# Mutating a minibinder against a gammaproteobacterial GTP-binding protein

Target, a GTP-binding protein from Gammaproteobacteria: MPLTHHPLVQEFPEHKDKVHALKTSNNFFHHLMERYESIDKQIYRIESGEEPTSDDYVNRLGKERLQLKDELYQIILTAK

Starting binder: RERRRRDAARRERRARRARRQARFERMLEKQFRMMNEVIRYGRKNPNDPEIDRMFDAYEREFEEEEEAFAAADAQ

In silico complex, binder last:
Amino acid sequence: MPLTHHPLVQEFPEHKDKVHALKTSNNFFHHLMERYESIDKQIYRIESGEEPTSDDYVNRLGKERLQLKDELYQIILTAK
Amino acid sequence: RERRRRDAARRERRARRARRQARFERMLEKQFRMMNEVIRYGRKNPNDPEIDRMFDAYEREFEEEEEAFAAADAQ
Repeated sequence: MPLTHHPLVQEFPEHKDKVHALKTSNNFFHHLMERYESIDKQIYRIESGEEPTSDDYVNRLGKERLQLKDELYQIILTAK
Repeated sequence: RERRRRDAARRERRARRARRQARFERMLEKQFRMMNEVIRYGRKNPNDPEIDRMFDAYEREFEEEEEAFAAADAQ
């Protein structure tokens, strides 16, 4: 199985300077980003077989990751 | 007698699957609703200390849901 991380910097490489600036200036963005990264690491562990869990639980994590990614993107696009 | 036990077992398995599906659907709806509330507040108030508490509450809810799914899966 291809092990696939979706780190936020790789999802939005053209915005990496904004991402770094937002992490320090926007606490809401900081928390969203931390939650996104935590979920991404957890999905990685589950898909690699390191952390057994139910299919329903990993599916929920995937839906949450997408919800977070969408909001992170909106913040990035509207930042100055 | 054995047929009746098999029929009861099949009904019980169907009932367990239905309850499991319903719990999953409620969990999805709850997660989506809670995060939408956090997003609505955070968009307007990105540096308000309440954001820390809202994320803490959200994360506690996830821990409870994970424990519930792990326990049900172990059954």

All structures and binding effects here are computed predictions, not experimental findings.

## Met27Glu, Gln31His, Arg43Met

In binder helix 1, Met27 grazes target Arg60, Gln31 contacts target Glu64 and Gln67, and Arg43 salt-bridges target Glu71. How do these mutations affect binding?

Prediction: Binding suffers. Met43 rests against target Phe28 and Ile75, but Glu27 and His31 make little or no contact. Losing polar interactions may outweigh the new packing.

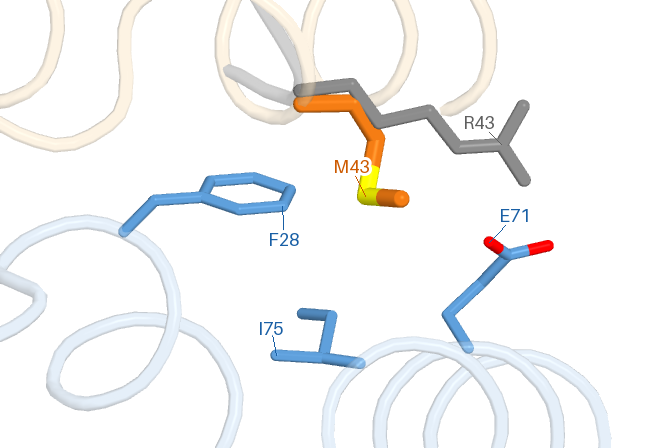
Arg43Met, with the old side chain gray, the new one orange, and target Phe28, Glu71 and Ile75 blue. These views use one predicted model apiece and draw its polar contacts as dashes; the discussion ignores those that don't recur across predictions.

## Phe55Glu, Glu66Asp

In binder helix 2, Phe55 nestles against target Phe28, His31 and Leu32, while Glu66 hydrogen-bonds to target Tyr57. True or false: this mutant favors binding?

Prediction: False; it strongly disfavors binding. The binder shifts and Asp66 disengages. Glu55 salt-bridges target Arg35 but leaves target Phe28 and Leu32, a hydrophobic patch that probably suits a charge poorly.

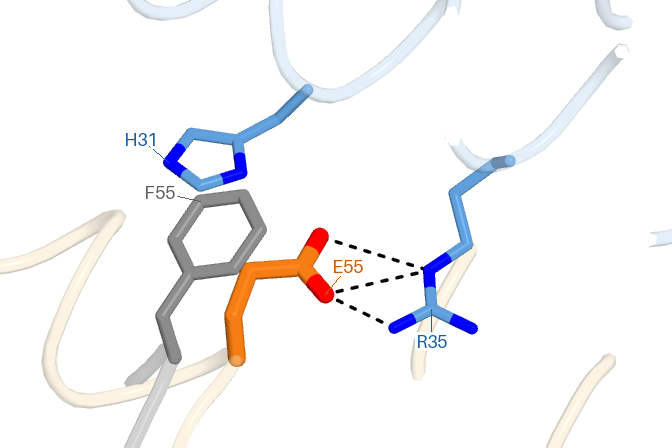
Phe55Glu near target His31 and Arg35, with the old binder overlaid on the new pose.

## Val38Met, Pro46His, Tyr58Lys

Binder Val38 grazes target Phe28, loop residue Pro46 pairs backbones with target Asn27 and Phe28, and Tyr58 contacts target Arg35 and Glu64. Does this mutant outperform the parent sequence?

Prediction: No, it falls far short. Met38 changes little and His46 keeps the backbone bonds, but Lys58 loses contact, suggesting that the ring matters.

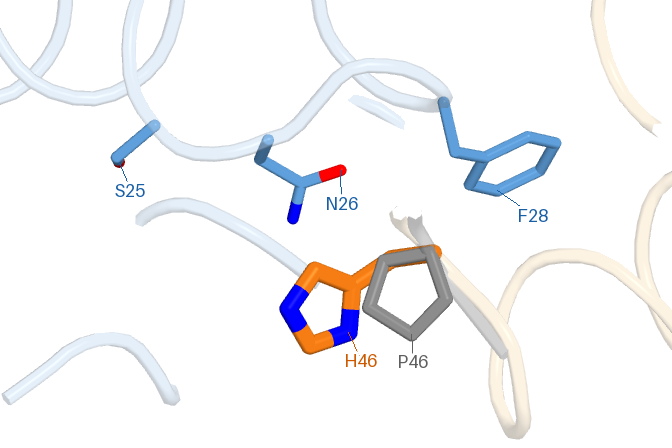
Pro46His beside target Ser25, Asn26 and Phe28.

## Glu59Tyr, Phe62Ile

In binder helix 2, Glu59 brushes target Arg35, and Phe62 lies against target Arg35, Arg60 and Glu64. What happens to binding?

Prediction: It is essentially unaltered, so the parent sequence stays. Tyr59 packs against target Arg35, perhaps offsetting the looser fit of the smaller Ile62.

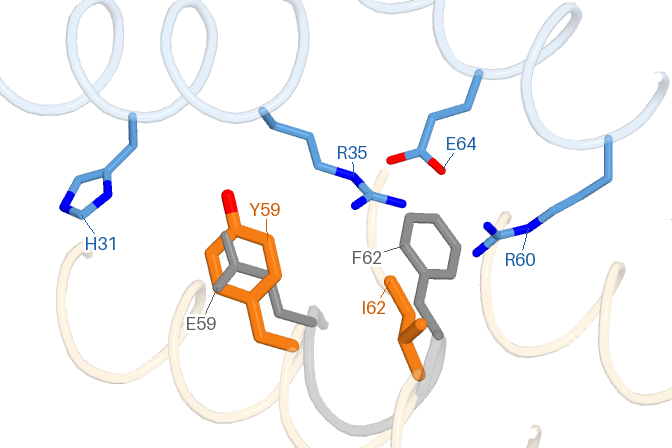
Phe62Ile and Glu59Tyr with target His31, Arg35, Arg60 and Glu64.

## Arg1Asn, Phe62Ile, Glu66Tyr

Binder Arg1 has no lasting contact, Phe62 meets target Arg35, Arg60 and Glu64, and Glu66 touches target Tyr57 near the acidic target Glu51. True or false: these mutations favor binding?

Prediction: True, and all three enter the parent sequence. Asn1 stays free, Ile62 fits loosely, and Tyr66 packs against target Tyr57 and hydrogen-bonds to target Ser54. Binder Glu59 gains a salt bridge to target Arg35. Aromatic packing and reduced repulsion may help, though no mutation is isolated.

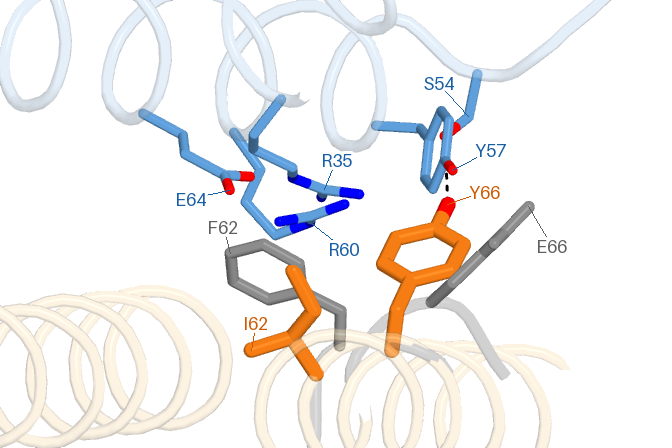
Glu66Tyr and Phe62Ile near target Arg35, Ser54, Tyr57 and Arg60, with the old binder overlaid on the new pose.

## Arg4Gln, Arg10Glu

Neither arginine, early in binder helix 1, holds the target. Does this mutant beat the parent sequence?

Prediction: No, it is on par and is set aside. Both replacements remain off the interface, which probably explains the tie.

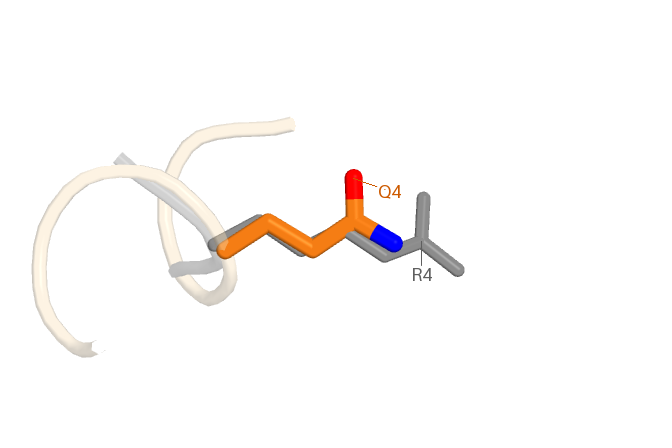
Arg4Gln, with no target residue nearby.

## Leu28Trp, Phe55Asn, Ile62Val

Binder Leu28 leans on target Arg60 and Lys63, Phe55 covers the target's hydrophobic patch, and Ile62 makes glancing contacts. How does binding respond?

Prediction: It suffers greatly. Trp28 keeps only target Lys63, Asn55 keeps only target His31, and Val62 disengages. Lost nonpolar packing is a likely cause.

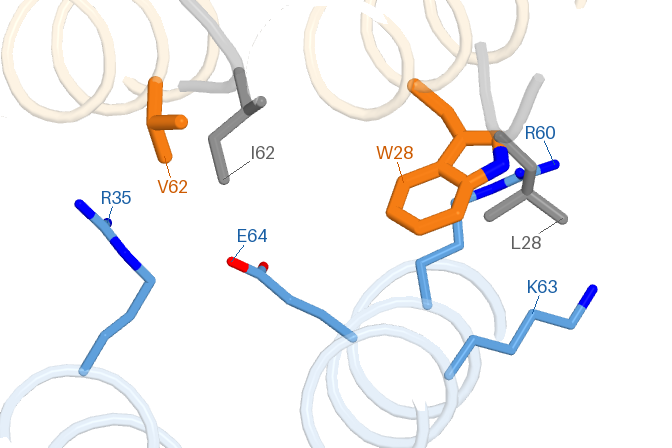
Leu28Trp and Ile62Val with target Arg35, Arg60, Lys63 and Glu64.

## Gln31Tyr, Ile39Phe

In binder helix 1, Gln31 contacts target Glu64 and Gln67, and Ile39 touches target Phe28 and Glu71. True or false: rings here favor binding?

Prediction: False; they disfavor it. Tyr31 moves to target Arg60 and Phe39 adds target Leu32 and Leu68, but binder positions 31, 32 and 36 lose their hydrogen bonds to target Gln67. That combined loss may outweigh the packing.

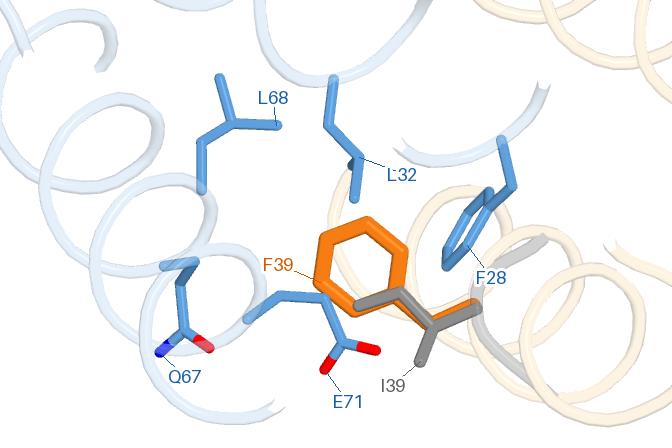
Ile39Phe among target Phe28, Leu32, Gln67, Leu68 and Glu71.

## Phe32Asn, Asn47Gln, Ile62Gln

Binder Phe32 lies against target Gln67, loop residue Asn47 bonds to the backbone of target Ser25 and Asn27, and Ile62 skims target Arg35, Arg60 and Glu64. Does this mutant outperform the parent sequence?

Prediction: No, it underperforms. Gln62 hydrogen-bonds to target Arg60, apparently too little compensation when Asn32 scarcely reaches target Gln67 and Gln47 releases target Asn27.

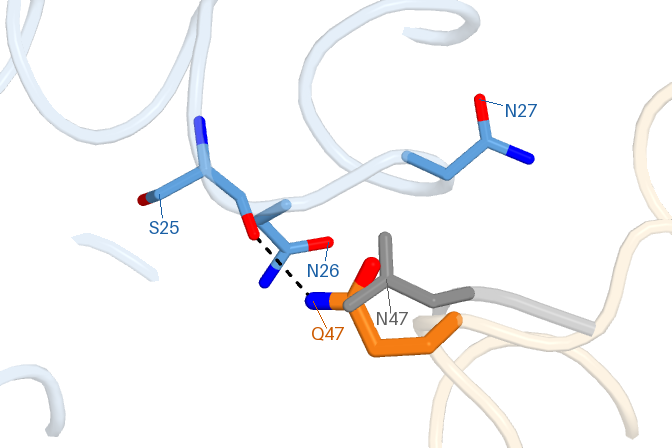
Asn47Gln beside target Ser25, Asn26 and Asn27.

## Asp52Asn, Glu59Asn, Tyr66Lys

Along binder helix 2, Asp52 hydrogen-bonds to target Asn27 and His31, Glu59 pairs with target Arg35, and Tyr66 meets target Ser54 and Tyr57. What is the effect on binding?

Prediction: It is unfavorable. Asn52 keeps its bonds, but Asn59 loses the salt bridge and Lys66 sits near target Arg45, probably trading packing for repulsion.

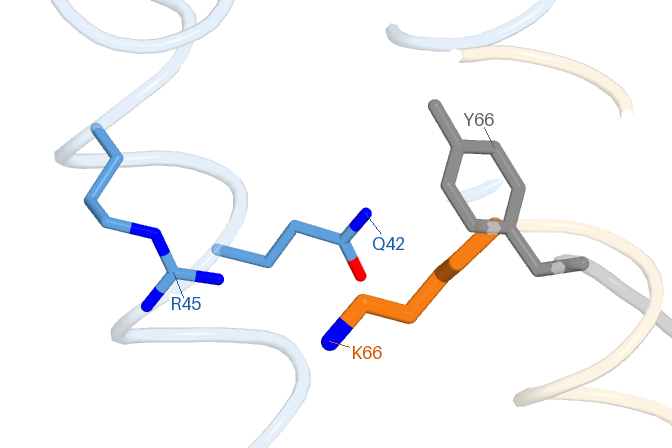
Tyr66Lys near target Gln42 and Arg45, with the old binder overlaid on the new pose.

## Phe55Ile, Tyr58Phe, Tyr66Trp

Binder Phe55 covers the target's hydrophobic patch, Tyr58 hydrogen-bonds to target Glu64, and Tyr66 meets target Ser54 and Tyr57. True or false: this mutant favors binding?

Prediction: False; binding is about the same, and the parent sequence stays. Ile55 retains only target His31, Phe58 still rests on target Glu64, and Trp66 covers target Asp56 and Tyr57. Keeping hydrophobic bulk may make these changes tolerable.

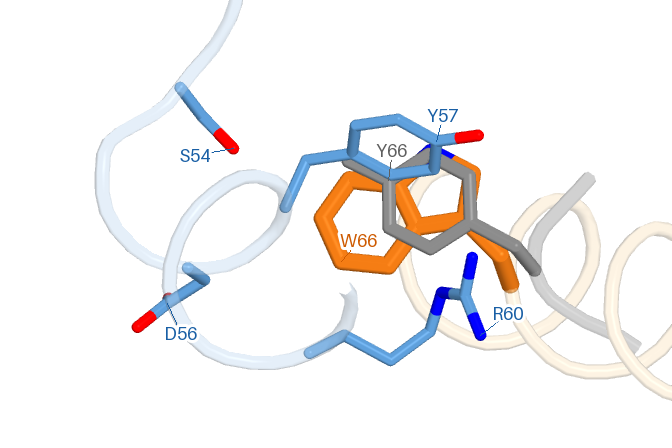
Tyr66Trp with target Ser54, Asp56, Tyr57 and Arg60.

## Phe32Tyr, Pro46Lys, Tyr58Glu

Binder Phe32 contacts target Gln67, Pro46 pairs backbones with target Asn27 and Phe28, and Tyr58 bonds to target Glu64. Does this mutant surpass the parent sequence?

Prediction: No, it does far worse. Tyr32 keeps its packing but loses a backbone hydrogen bond, while Lys46 preserves the loop pairing. Glu58 salt-bridges target Arg35 but lies near target Glu64, so repulsion and the missing ring may both hurt.

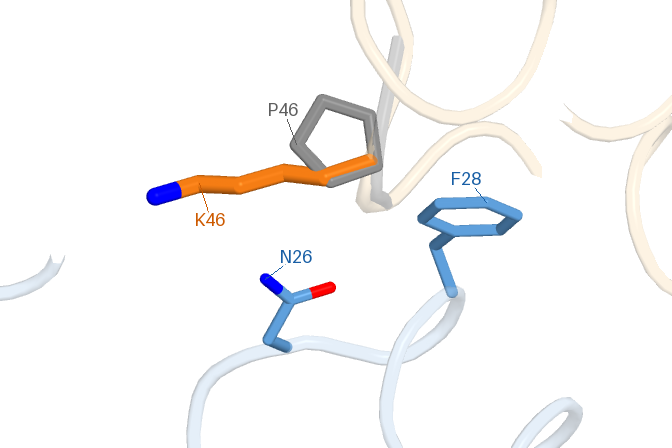
Pro46Lys beside target Asn26 and Phe28.

## Ile39Arg, Tyr58Asn

Binder Ile39 touches target Phe28 and Glu71, and Tyr58 rests on target Glu64. How does binding change?

Prediction: It suffers greatly, although Arg39 salt-bridges target Glu71 and Asn58 hydrogen-bonds to target Arg35. New polar contacts seem a poor substitute for the ring, though Arg39 could share the blame.

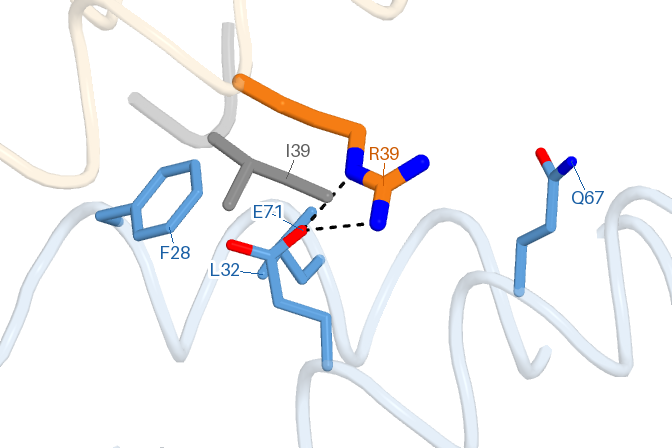
Ile39Arg among target Phe28, Leu32, Gln67 and Glu71.

## Asp7Gly, Gln21Arg

Neither residue of binder helix 1 makes lasting target contact. True or false: these mutations favor binding?

Prediction: False; binding is largely unaffected, and neither is kept. Gly7 stays free and Arg21 only brushes target Asp56, probably too lightly to matter.

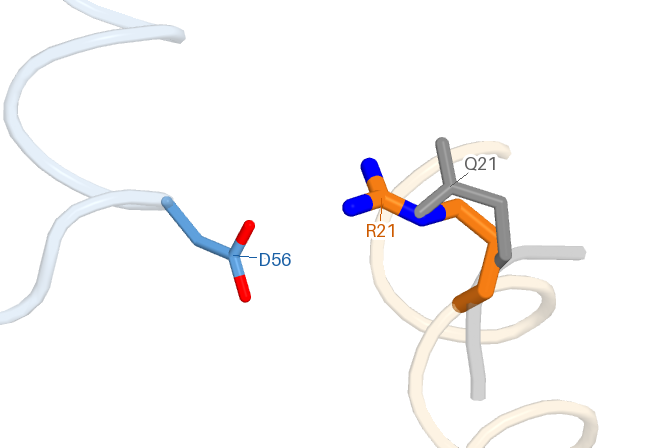
Gln21Arg near target Asp56.

## Phe24Ser, Phe32Leu, Phe55Leu

Binder Phe24 covers target Asp56 and Asn59, Phe32 meets target Gln67, and Phe55 sits on the target's hydrophobic patch. Does this mutant outperform the parent sequence?

Prediction: No, it underperforms. Ser24 hardly reaches target Asp56, Leu32 keeps just its backbone bond, and Leu55 touches only target His31. The smaller side chains probably surrender too much packing together.

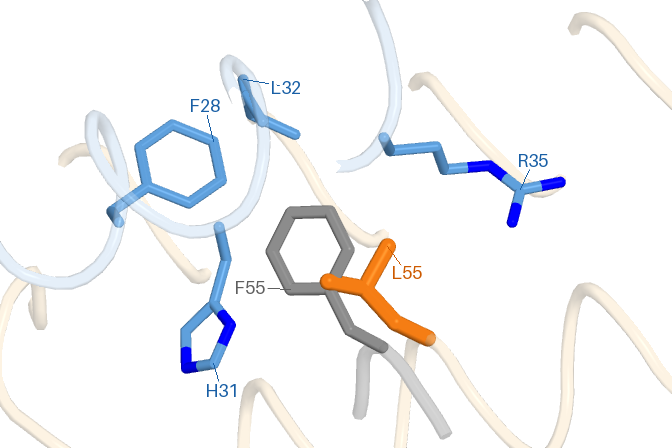
Phe55Leu with target Phe28, His31, Leu32 and Arg35.

## Asn36Ser, Tyr66Phe

Binder Asn36 hydrogen-bonds to target Gln67, and Tyr66 meets target Ser54 and Tyr57. What do these mutations do to binding?

Prediction: Binding improves, and both are kept. Ser36 preserves its bond, while Phe66 leaves target Ser54 and packs across target Asp56, Tyr57 and Arg60. Binder Gln31 switches its hydrogen bonding from target Gln67 to target Arg60. Broader packing may help, but the two mutations cannot be separated.

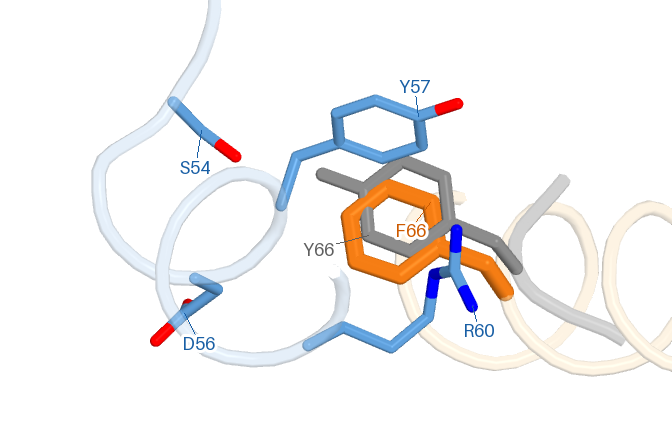
Tyr66Phe with target Ser54, Asp56, Tyr57 and Arg60.

## What this target wants from a binder

The best design carries Arg1Asn, Asn36Ser, Phe62Ile and Glu66Phe, and is predicted to bind far better than the start, with a confidently modelled interface.

Final binder: NERRRRDAARRERRARRARRQARFERMLEKQFRMMSEVIRYGRKNPNDPEIDRMFDAYEREIEEEFEAFAAADAQ

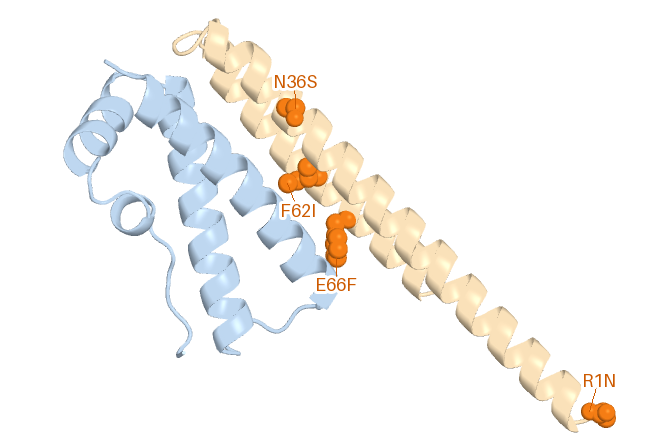
The final complex, with the target pale blue, the binder pale orange and changed side chains as orange spheres.

Because mutations come in groups, preferences at single positions are inferences. On binder helix 2, the predictions favor aromatic rings at 66, against target Tyr57, and at 58, against target Glu64; neither seems to need a hydroxyl. They also favor a hydrophobic residue at 55, where phenylalanine best covers target Phe28, His31 and Leu32. Charged or small polar replacements at these three positions appear only in losing mutants, even when they form new salt bridges.

On binder helix 1, the predictions favor keeping the nonpolar packing of Phe24, Leu28, Phe32 and Ile39, a small hydrogen-bonding residue at 36, and the Arg43 salt bridge to target Glu71, while avoiding rings in place of Gln31. In the binder's loop, they favor retaining Pro46 and Asn47, which hold the target's backbone.